A phenylalanine on one of the target's helices offers a flat, greasy face amid charged and polar neighbors. It marks the site studied here, on a nucleotide exchange factor Fes1 domain-containing protein from Symbiodiniaceae.

Target sequence: MSRSMSGLLDEVGSRKDEVETSLQKLRDLALGEDGEGREADAEVESKEETLAAVLEGLEAATLRSSTCQRRFLQLDGPQLLLSGMAAHLENMKIQLIACRILQHLASLVSLDAAEVLADFGACEAIQKALEAHPNVAALHQAALQALELLAFTGTEARLRALRCGCPEVVVASLKRFRTDAHVQQACLAALQALLEDSAVGTSDSEEESNCQEIVAKLGGIAAIVGALADHREDAQLQYWGQVVLSALCHDNVKLRAEAQQKCHWQRIEIDFDI

Starting binder, 72 residues in two helices joined by a loop: MRREELEERIEFLEGELEAIKEAEEEFLDENEDDDDTMEVHFEYFLLYRETKREVYRLKRKLKRVEREERRR

Structure prediction before any mutation:
Amino acid sequence: MSRSMSGLLDEVGSRKDEVETSLQKLRDLALGEDGEGREADAEVESKEETLAAVLEGLEAATLRSSTCQRRFLQLDGPQLLLSGMAAHLENMKIQLIACRILQHLASLVSLDAAEVLADFGACEAIQKALEAHPNVAALHQAALQALELLAFTGTEARLRALRCGCPEVVVASLKRFRTDAHVQQACLAALQALLEDSAVGTSDSEEESNCQEIVAKLGGIAAIVGALADHREDAQLQYWGQVVLSALCHDNVKLRAEAQQKCHWQRIEIDFDI
Amino acid sequence: MRREELEERIEFLEGELEAIKEAEEEFLDENEDDDDTMEVHFEYFLLYRETKREVYRLKRKLKRVEREERRR
Repeated sequence: MSRSMSGLLDEVGSRKDEVETSLQKLRDLALGEDGEGREADAEVESKEETLAAVLEGLEAATLRSSTCQRRFLQLDGPQLLLSGMAAHLENMKIQLIACRILQHLASLVSLDAAEVLADFGACEAIQKALEAHPNVAALHQAALQALELLAFTGTEARLRALRCGCPEVVVASLKRFRTDAHVQQACLAALQALLEDSAVGTSDSEEESNCQEIVAKLGGIAAIVGALADHREDAQLQYWGQVVLSALCHDNVKLRAEAQQKCHWQRIEIDFDI
Repeated sequence: MRREELEERIEFLEGELEAIKEAEEEFLDENEDDDDTMEVHFEYFLLYRETKREVYRLKRKLKRVEREERRR
């Protein structure tokens, strides 16, 4: 379909205007939050409904358009999004939509989006959202998917995730949602991202050196083997579980022996060189 | 694979990671007005992810080879 140059320019401006307009609505909501503490509960609920609606629009824009993703990051989008998450931690819907936006943004490899988002506290916000809503499977899936992309694409993002306690909440999620293949897969992918540099021993960071130890102490081997045993027909989950076990047990005779014993007990074939 | 070959392969792939970032950035700059950027963007992300996983796999192999060399 061909368009006039004027029509094309109008369309581009409208999308940039949409993101900018939505961010202005977020700024306006944040200024209203500077008010006293005299707001009625109904007024607070109305503000959260408005915030969620604005975030739904941003979610749709960032899902469909990488130029909207870029625009969001170039403006004060990260700061406004993450401040909104912190101010409304107990609102599951706001956390869920925000994590989906984070996931969309973190896929931009060219802008160092993961590092930008981490600088504004994205990893910490995800960690807090998971702690605040331990039984909400949809939120865990979305938050863990965002965490995986942040930690996989950004080295400093991964270090902040390690430092703020993300391995602990991921293992807890893996243990809690045993029957949810989507959450299990998201947990395993996030663990892979958190463990990869630690497993190869290329970092001087104490946080990276501790990740294998933390996950192992929390019963991570048993939880991962349990995921493999519970979801034998899920080829992608089987792949992720084996990759994570390989990373977790890398260069560690005791952990490898534990994993081999647990896999044997469950009749699981494991390839630690995957 | 020998240690030098692993090191050379890793260095090459790390250069490819930077090239993928540059290619995505150029694509977005050249297509700022286009709504359908997500299919190509996702292809860059998938390629980046696959390339980075191979770098990690080779780094694990390199660590094993270096450990074996120290035992001798």

That phenylalanine is F152. All structures and binding outcomes here are computed, and none has been tested by experiment. Each variant is compared with the baseline, the best design so far, and its changes are kept only if it does better. Changed residues belong to the binder, and their contact partners to the target.

## Variant 1

Q: Binder E32 forms a salt bridge with target K16, F45 packs against S107 and L149, and R60 pairs with E196. Do E32->W, F45->T and R60->M cost us any predicted binding?

A: Yes, a great deal. No reliable pose emerges. Removing charge pairs while shrinking a hydrophobic side chain may be too much at once.

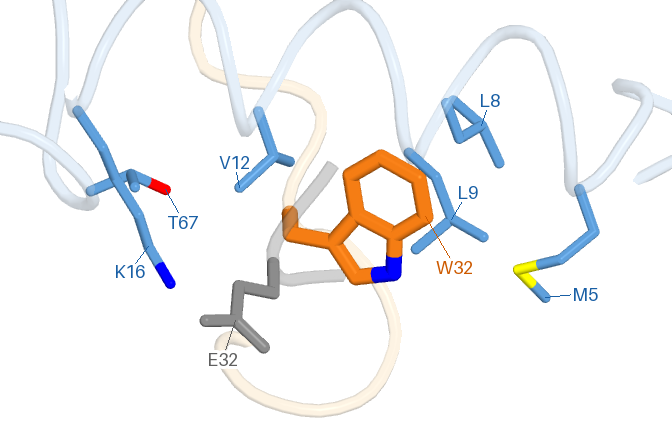
Binder change E32->W near target V12, K16 and T67, with the old side chain gray, the new one orange and target residues blue. These views use one predicted model apiece and draw its polar contacts as dashes; a bond that most other predictions lack is treated as absent in the text.

## Variant 2

Q: Binder M38 lies against target R64, S65 and S66, and Y56 against E196 and D197. Do M38->F and Y56->D, with E32->Q and F45->M, reduce predicted affinity?

A: No, it seems steady. F38 reaches target L63 and H104, and M45 adds V109 and T153. This packing may offset placing D56 beside the like-charged E196.

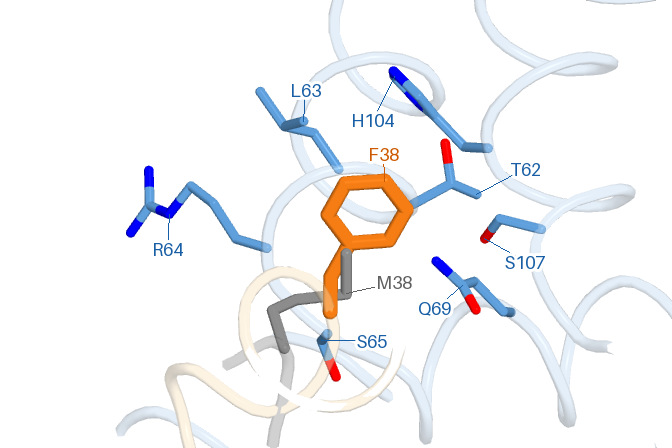
M38->F near target L63, R64 and H104.

## Variant 3

Q: Binder E25 grazes target S110, D33 grazes V12, and R72 has no steady partner. Would E25->R, E32->A, D33->E and R72->Q be expected to bind less well than the baseline?

A: No, about as well. R25 hydrogen-bonds to the target's S110 backbone, E33 packs on V12, and A32's backbone bonds to T67. The salt bridge to K16 appears dispensable.

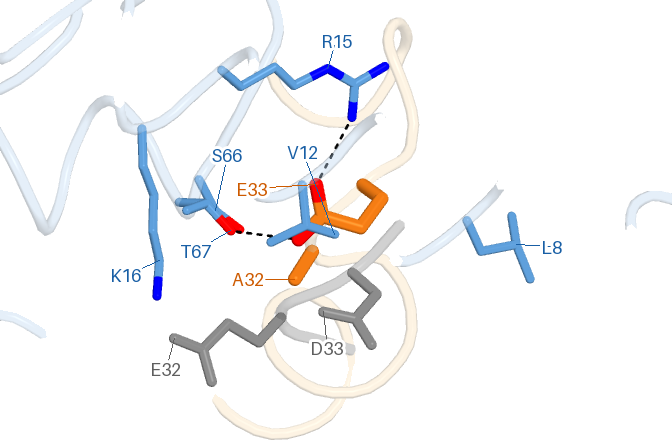
E32->A and D33->E near target V12, K16 and T67.

## Variant 4

Q: Binder E24, in helix 1, hydrogen-bonds to target V109 and S110, and H41, in helix 2, to S107. With E24->Y, H41->Q and Y56->R, does the modelled binder become less sticky?

A: Yes, less sticky. Y24 merely rests on S110, Q41 turns to Q69, and R56 touches F152 and E196. The lost hydrogen bonds around target S107 to S110 are a likely cause.

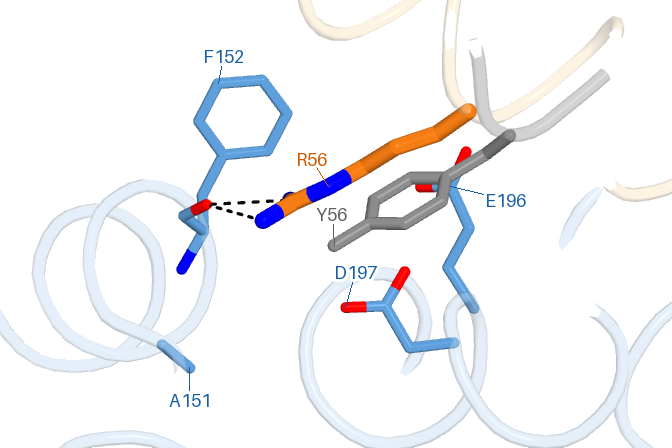
Y56->R near target F152, E196 and D197.

## Variant 5

Q: Binder K21 pairs with target D112, K52 lies on F152, and R60 reaches E196, V200 and I274. Do K21->H, H41->N, K52->Y and R60->V cost any predicted binding?

A: Yes, binding is lost and the pose shifts. H21 and Y52 still pack, but N41 keeps only L108 and V60 has no steady partner. The shorter side chains at 41 and 60 probably cannot reach their polar partners.

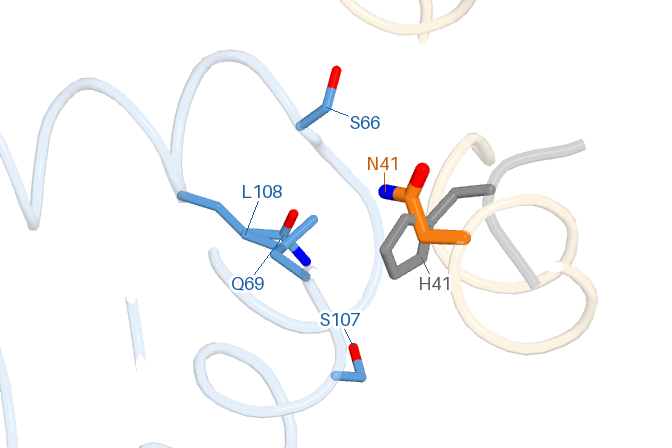
H41->N near target S66, S107 and L108.

## Variant 6

Q: Binder R53 lies across target F152 and W240, R57 has no steady partner, and M38 sits by R64. Do D33->E, M38->I, R53->M and R57->H reduce predicted affinity?

A: No, it seems to rise greatly, and this becomes the baseline. M53 packs on target F152, Q192 and W240, H57 hydrogen-bonds to Y239 and the I274 backbone, and I38 packs on L63 and R64. E33 makes only glancing contact. Uncharged methionine plausibly suits the aromatic patch better than arginine, though no change is isolated.

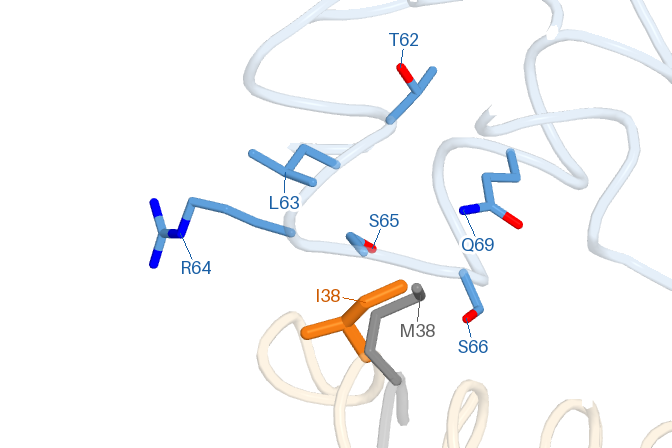
M38->I near target L63, R64 and S65.

## Variant 7

Q: Binder Y56 now packs on target E196, A199, V200 and V243, near M53's patch. Would F45->M, M53->I and Y56->F be expected to bind less well?

A: Yes, far less well. M45 loses target L149, I53 loses Q192 and F56 loses V243. Since M45 is tolerated in variant 2, suspicion falls more on branched isoleucine's shorter reach and the missing tyrosine hydroxyl.

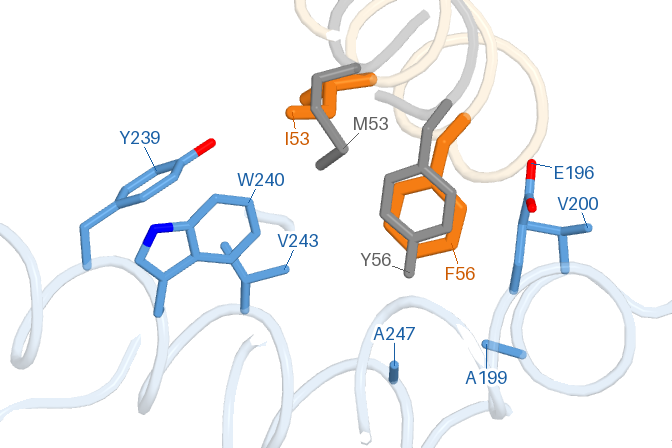
Y56->F and M53->I near target E196, W240 and V243.

## Variant 8

Q: Binder H57 holds target Y239, E25 grazes S110, and R2 and F42 lack steady partners. With R2->T, E25->R, F42->M and H57->R, is the modelled binder less sticky?

A: Yes, less sticky. R57 packs on target I274 but gives up Y239, and binder Y56 slips off A199 and V243. With R25 tolerated earlier and T2 and M42 making little or no contact, losing the histidine is the likeliest cause.

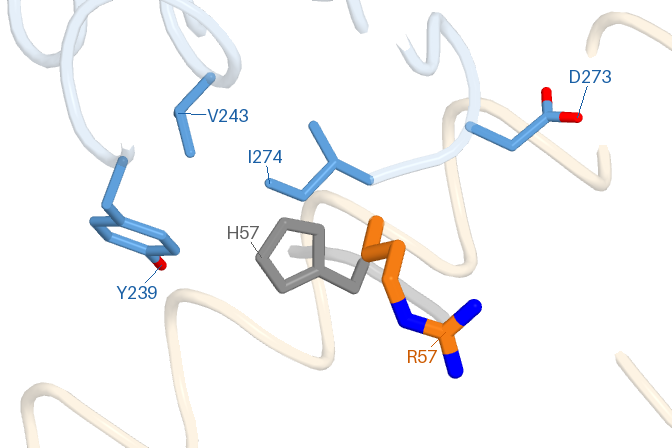
H57->R near target Y239 and I274.

## Variant 9

Q: Binder R60 hydrogen-bonds to the backbone of target A199, S246 and F272. R49 pairs with E148, R67 with D251, and L28 rests on S66 and R70. Do L28->Y, R49->Q, R60->K and R67->S cost any predicted binding?

A: Yes, a great deal. Both salt bridges vanish, Y28 shifts toward T67, and K60 bonds only to S246 and I274. Lysine keeps the charge but probably cannot replace arginine's broad array of hydrogen-bond donors.

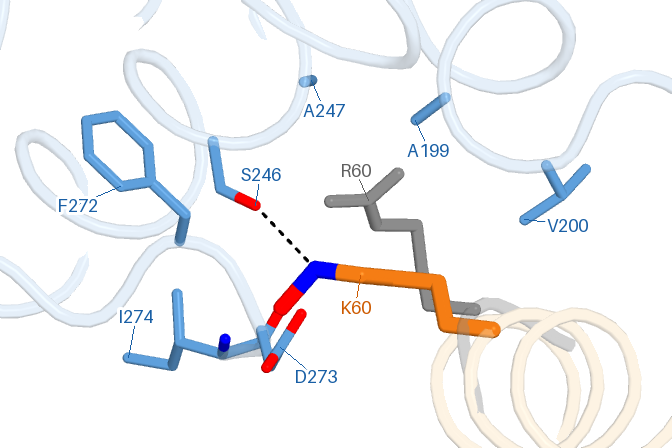
R60->K near target A199, S246 and F272.

## Variant 10

Q: In the binder's loop, E32 pairs with target K16 and D35 with R15, while R49 and M53 share F152. Do E32->D, D35->E, R49->K and M53->L reduce predicted affinity?

A: Yes, it seems to fall sharply. The salt bridges survive, and K49 reaches target W240, but L53 keeps only F152 and binder Y56 loses V200 and V243. Even these conservative changes appear to loosen the hydrophobic packing.

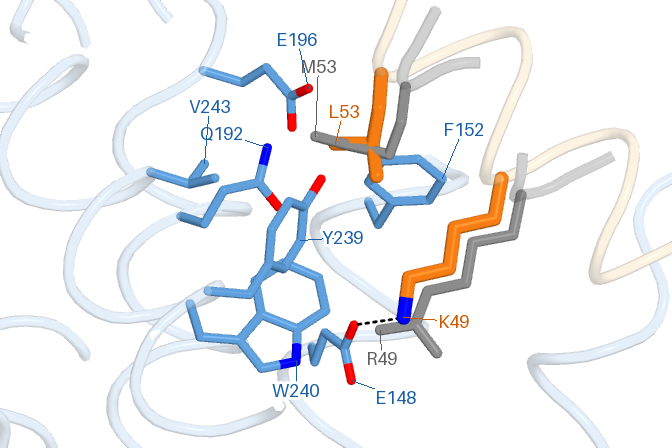
M53->L and R49->K near target E148, F152 and W240.

## Variant 11

Q: Binder M53, Y56 and H57 cover target W240, V243 and Y239, and E24 bonds to S110. Would E24->Y, M53->E, Y56->R and H57->R be expected to bind less well?

A: Yes, far less well. R56 gains a salt bridge with target E196, but E53 keeps only F152, R57 has no steady partner and Y24 loses the hydrogen bonds. Charged side chains seem a poor cover for this largely nonpolar patch.

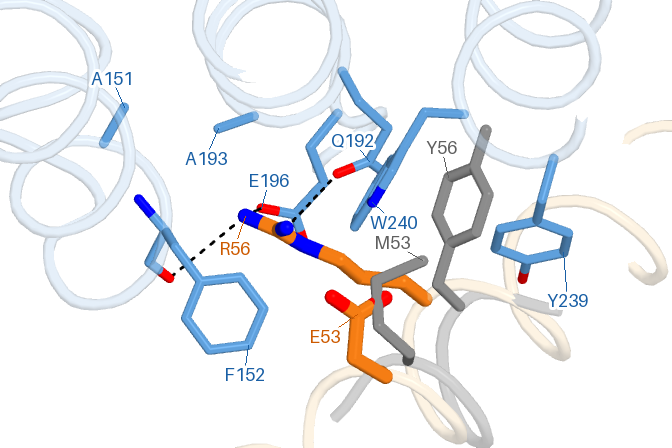
Y56->R and M53->E near target F152, E196 and W240.

## Variant 12

Q: Binder K63 bonds to target A199, H250 and D251, beyond the patch under Y56 and H57. With D35->E, Y56->G, H57->F and K63->T, is the modelled binder less sticky?

A: Yes, less sticky. G56 and T63 only brush the target, F57 finds no steady partner, and E35 loses the salt bridge with R15. A ring alone seems insufficient at 57, perhaps because phenylalanine lacks histidine's hydrogen-bonding nitrogens.

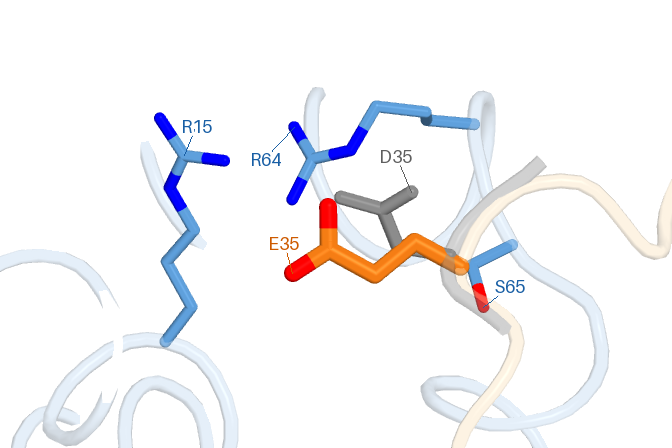
D35->E near target R15, R64 and S65.

## Variant 13

Q: Binder K52 pairs with target E196 but sits near positive R158. Binder K63 pairs with D251, and binder R64 with D273. Do K52->L, K63->N and R64->K cost any predicted binding?

A: Yes, binding is lost. L52 keeps target F152, N63 keeps only V200, and K64 hardly reaches D273. The lost salt bridges probably outweigh any relief from repulsion by R158.

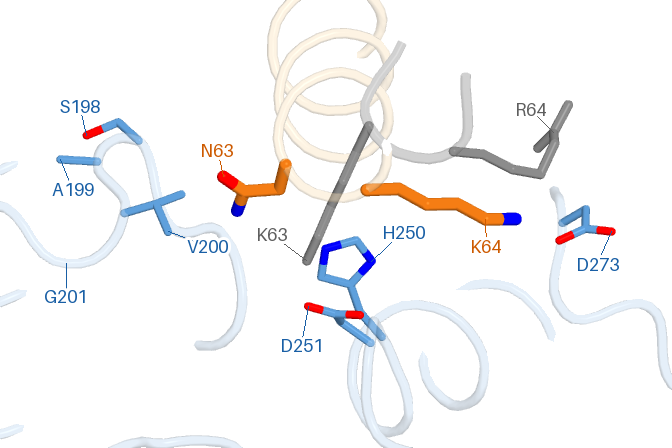
K63->N and R64->K near target V200, D251 and D273.

## Variant 14

Q: Binder E24 bonds to target S110, E25 grazes it, D34 grazes V12, and M53 sits against F152 and W240. Do E24->Y, E25->W, D34->Q and M53->W reduce predicted affinity?

A: Yes, it seems to fall sharply, and no trustworthy pose remains. The large rings may crowd the interface, but there are no contacts to confirm this.

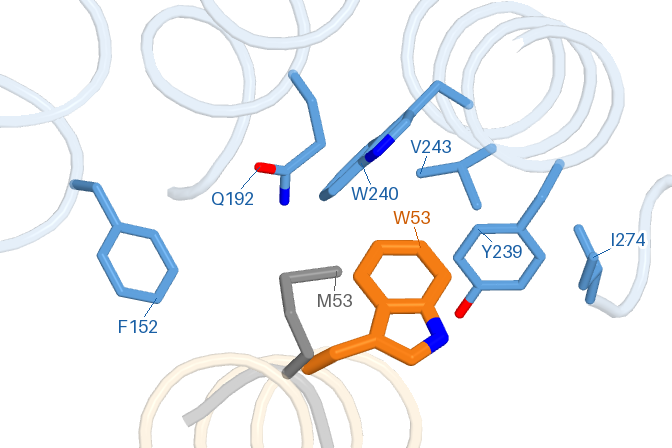
M53->W near target F152, Q192 and W240.

## Variant 15

Q: Binder H41 nestles among target S66, S107 and L108, Y48 packs on V109 and F152, and binder R64 holds D273. Would E25->S, H41->Y, Y48->D and R64->Y be expected to bind less well?

A: Yes, far less well, with no dependable pose. Tyrosine may be too large at 41, and aspartate ill suited to the nonpolar surface under 48.

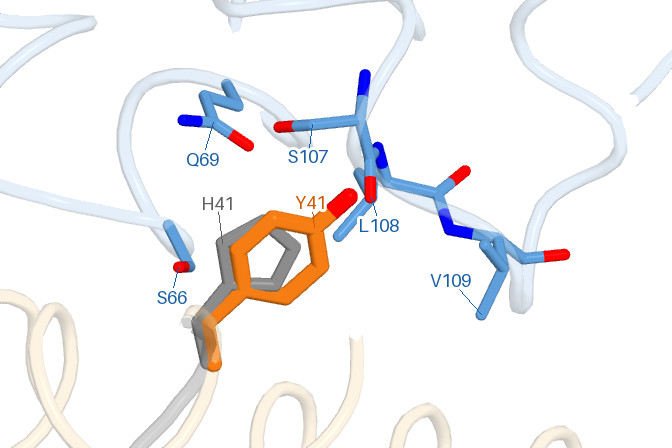
H41->Y near target S66, S107 and L108, with the variant laid onto the earlier design's pose.

## Variant 16

Q: Binder E32 and D35 pair with target K16 and R15, and binder R64 with D273. With E32->P, D35->L and R64->Y, is the modelled binder less sticky?

A: Yes, less sticky. The loop makes new contacts, with P32 and L35 against target R64 to S66, but Y64 has no steady partner. These gains apparently fail to repay the lost D273 and other displaced contacts.

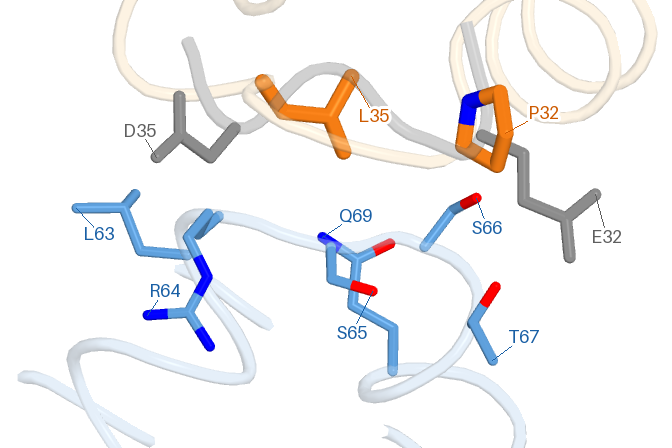
D35->L and E32->P near target R64, S65 and S66, with the old binder laid onto the new pose.

## Variant 17

Q: Binder E32 pairs with target K16, F42 has no steady partner, and F45 packs on S107 and L149. Do E32->A, F42->L and F45->L cost any predicted binding?

A: No, it gains binding and becomes the baseline. A32 only skims the target, L42 still has no partner, and L45 keeps just S107. Binder T37 gains a hydrogen bond to target S66, and H57 packs on I274. Smaller side chains may let the helix settle, but the changed residues' own contacts do not explain the gain.

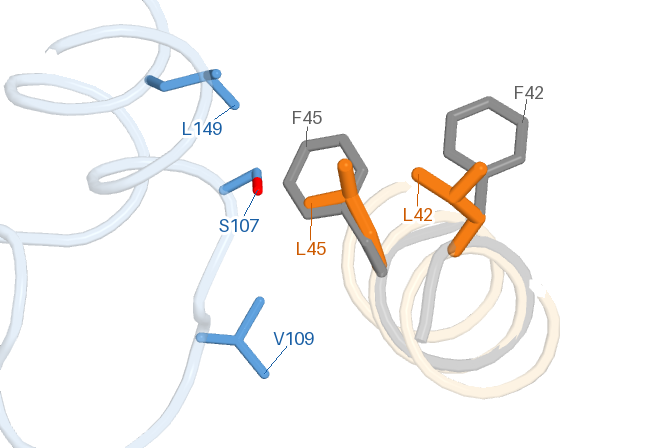
F45->L and F42->L near target S107, V109 and L149.

## What this target wants

The best design is variant 17, predicted to bind far better than the start. It carries D33->E, M38->I, R53->M and R57->H from variant 6, plus E32->A, F42->L and F45->L.

Final sequence: MRREELEERIEFLEGELEAIKEAEEEFLDENAEDDDTIEVHLEYLLLYRETKMEVYHLKRKLKRVEREERRR

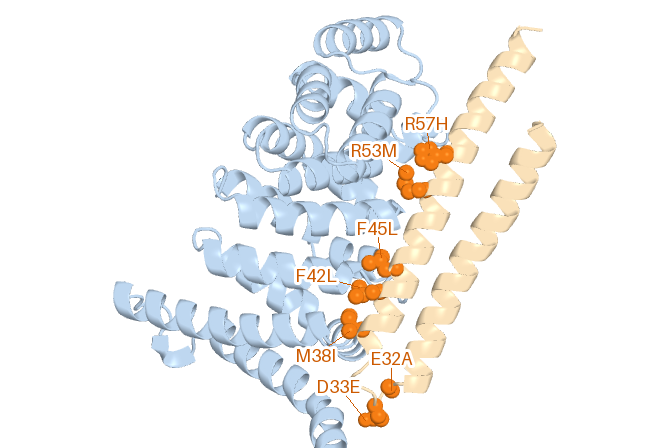
The final complex, with the target pale blue, the binder pale orange and side chains that differ from the start as orange spheres.

Because changes come in groups, each preference is an inference. The predictions favor uncharged packing along the binder's second helix: Y48 on target V109 and F152, flexible M53 against F152 and W240, Y56 on V200 and V243, and hydrogen-bonding H57 at Y239. Further along, they favor long, positive side chains, with R60 bonding to target backbone, K63 and R67 pairing with D251, and binder R64 holding D273. Binder R49 and K52 likewise meet target E148 and E196.

Around target S107 to S110, they favor the hydrogen bonds of binder E24 and H41. Medium-sized hydrophobic residues suit binder positions 38 and 45, and 32 needs no charge.

They disfavor tyrosine at 24, replacing either histidine, and shortening the positive side chains near the binder's end. Every replacement of M53 or R60, even by leucine or lysine respectively, belongs to a variant predicted to bind less well.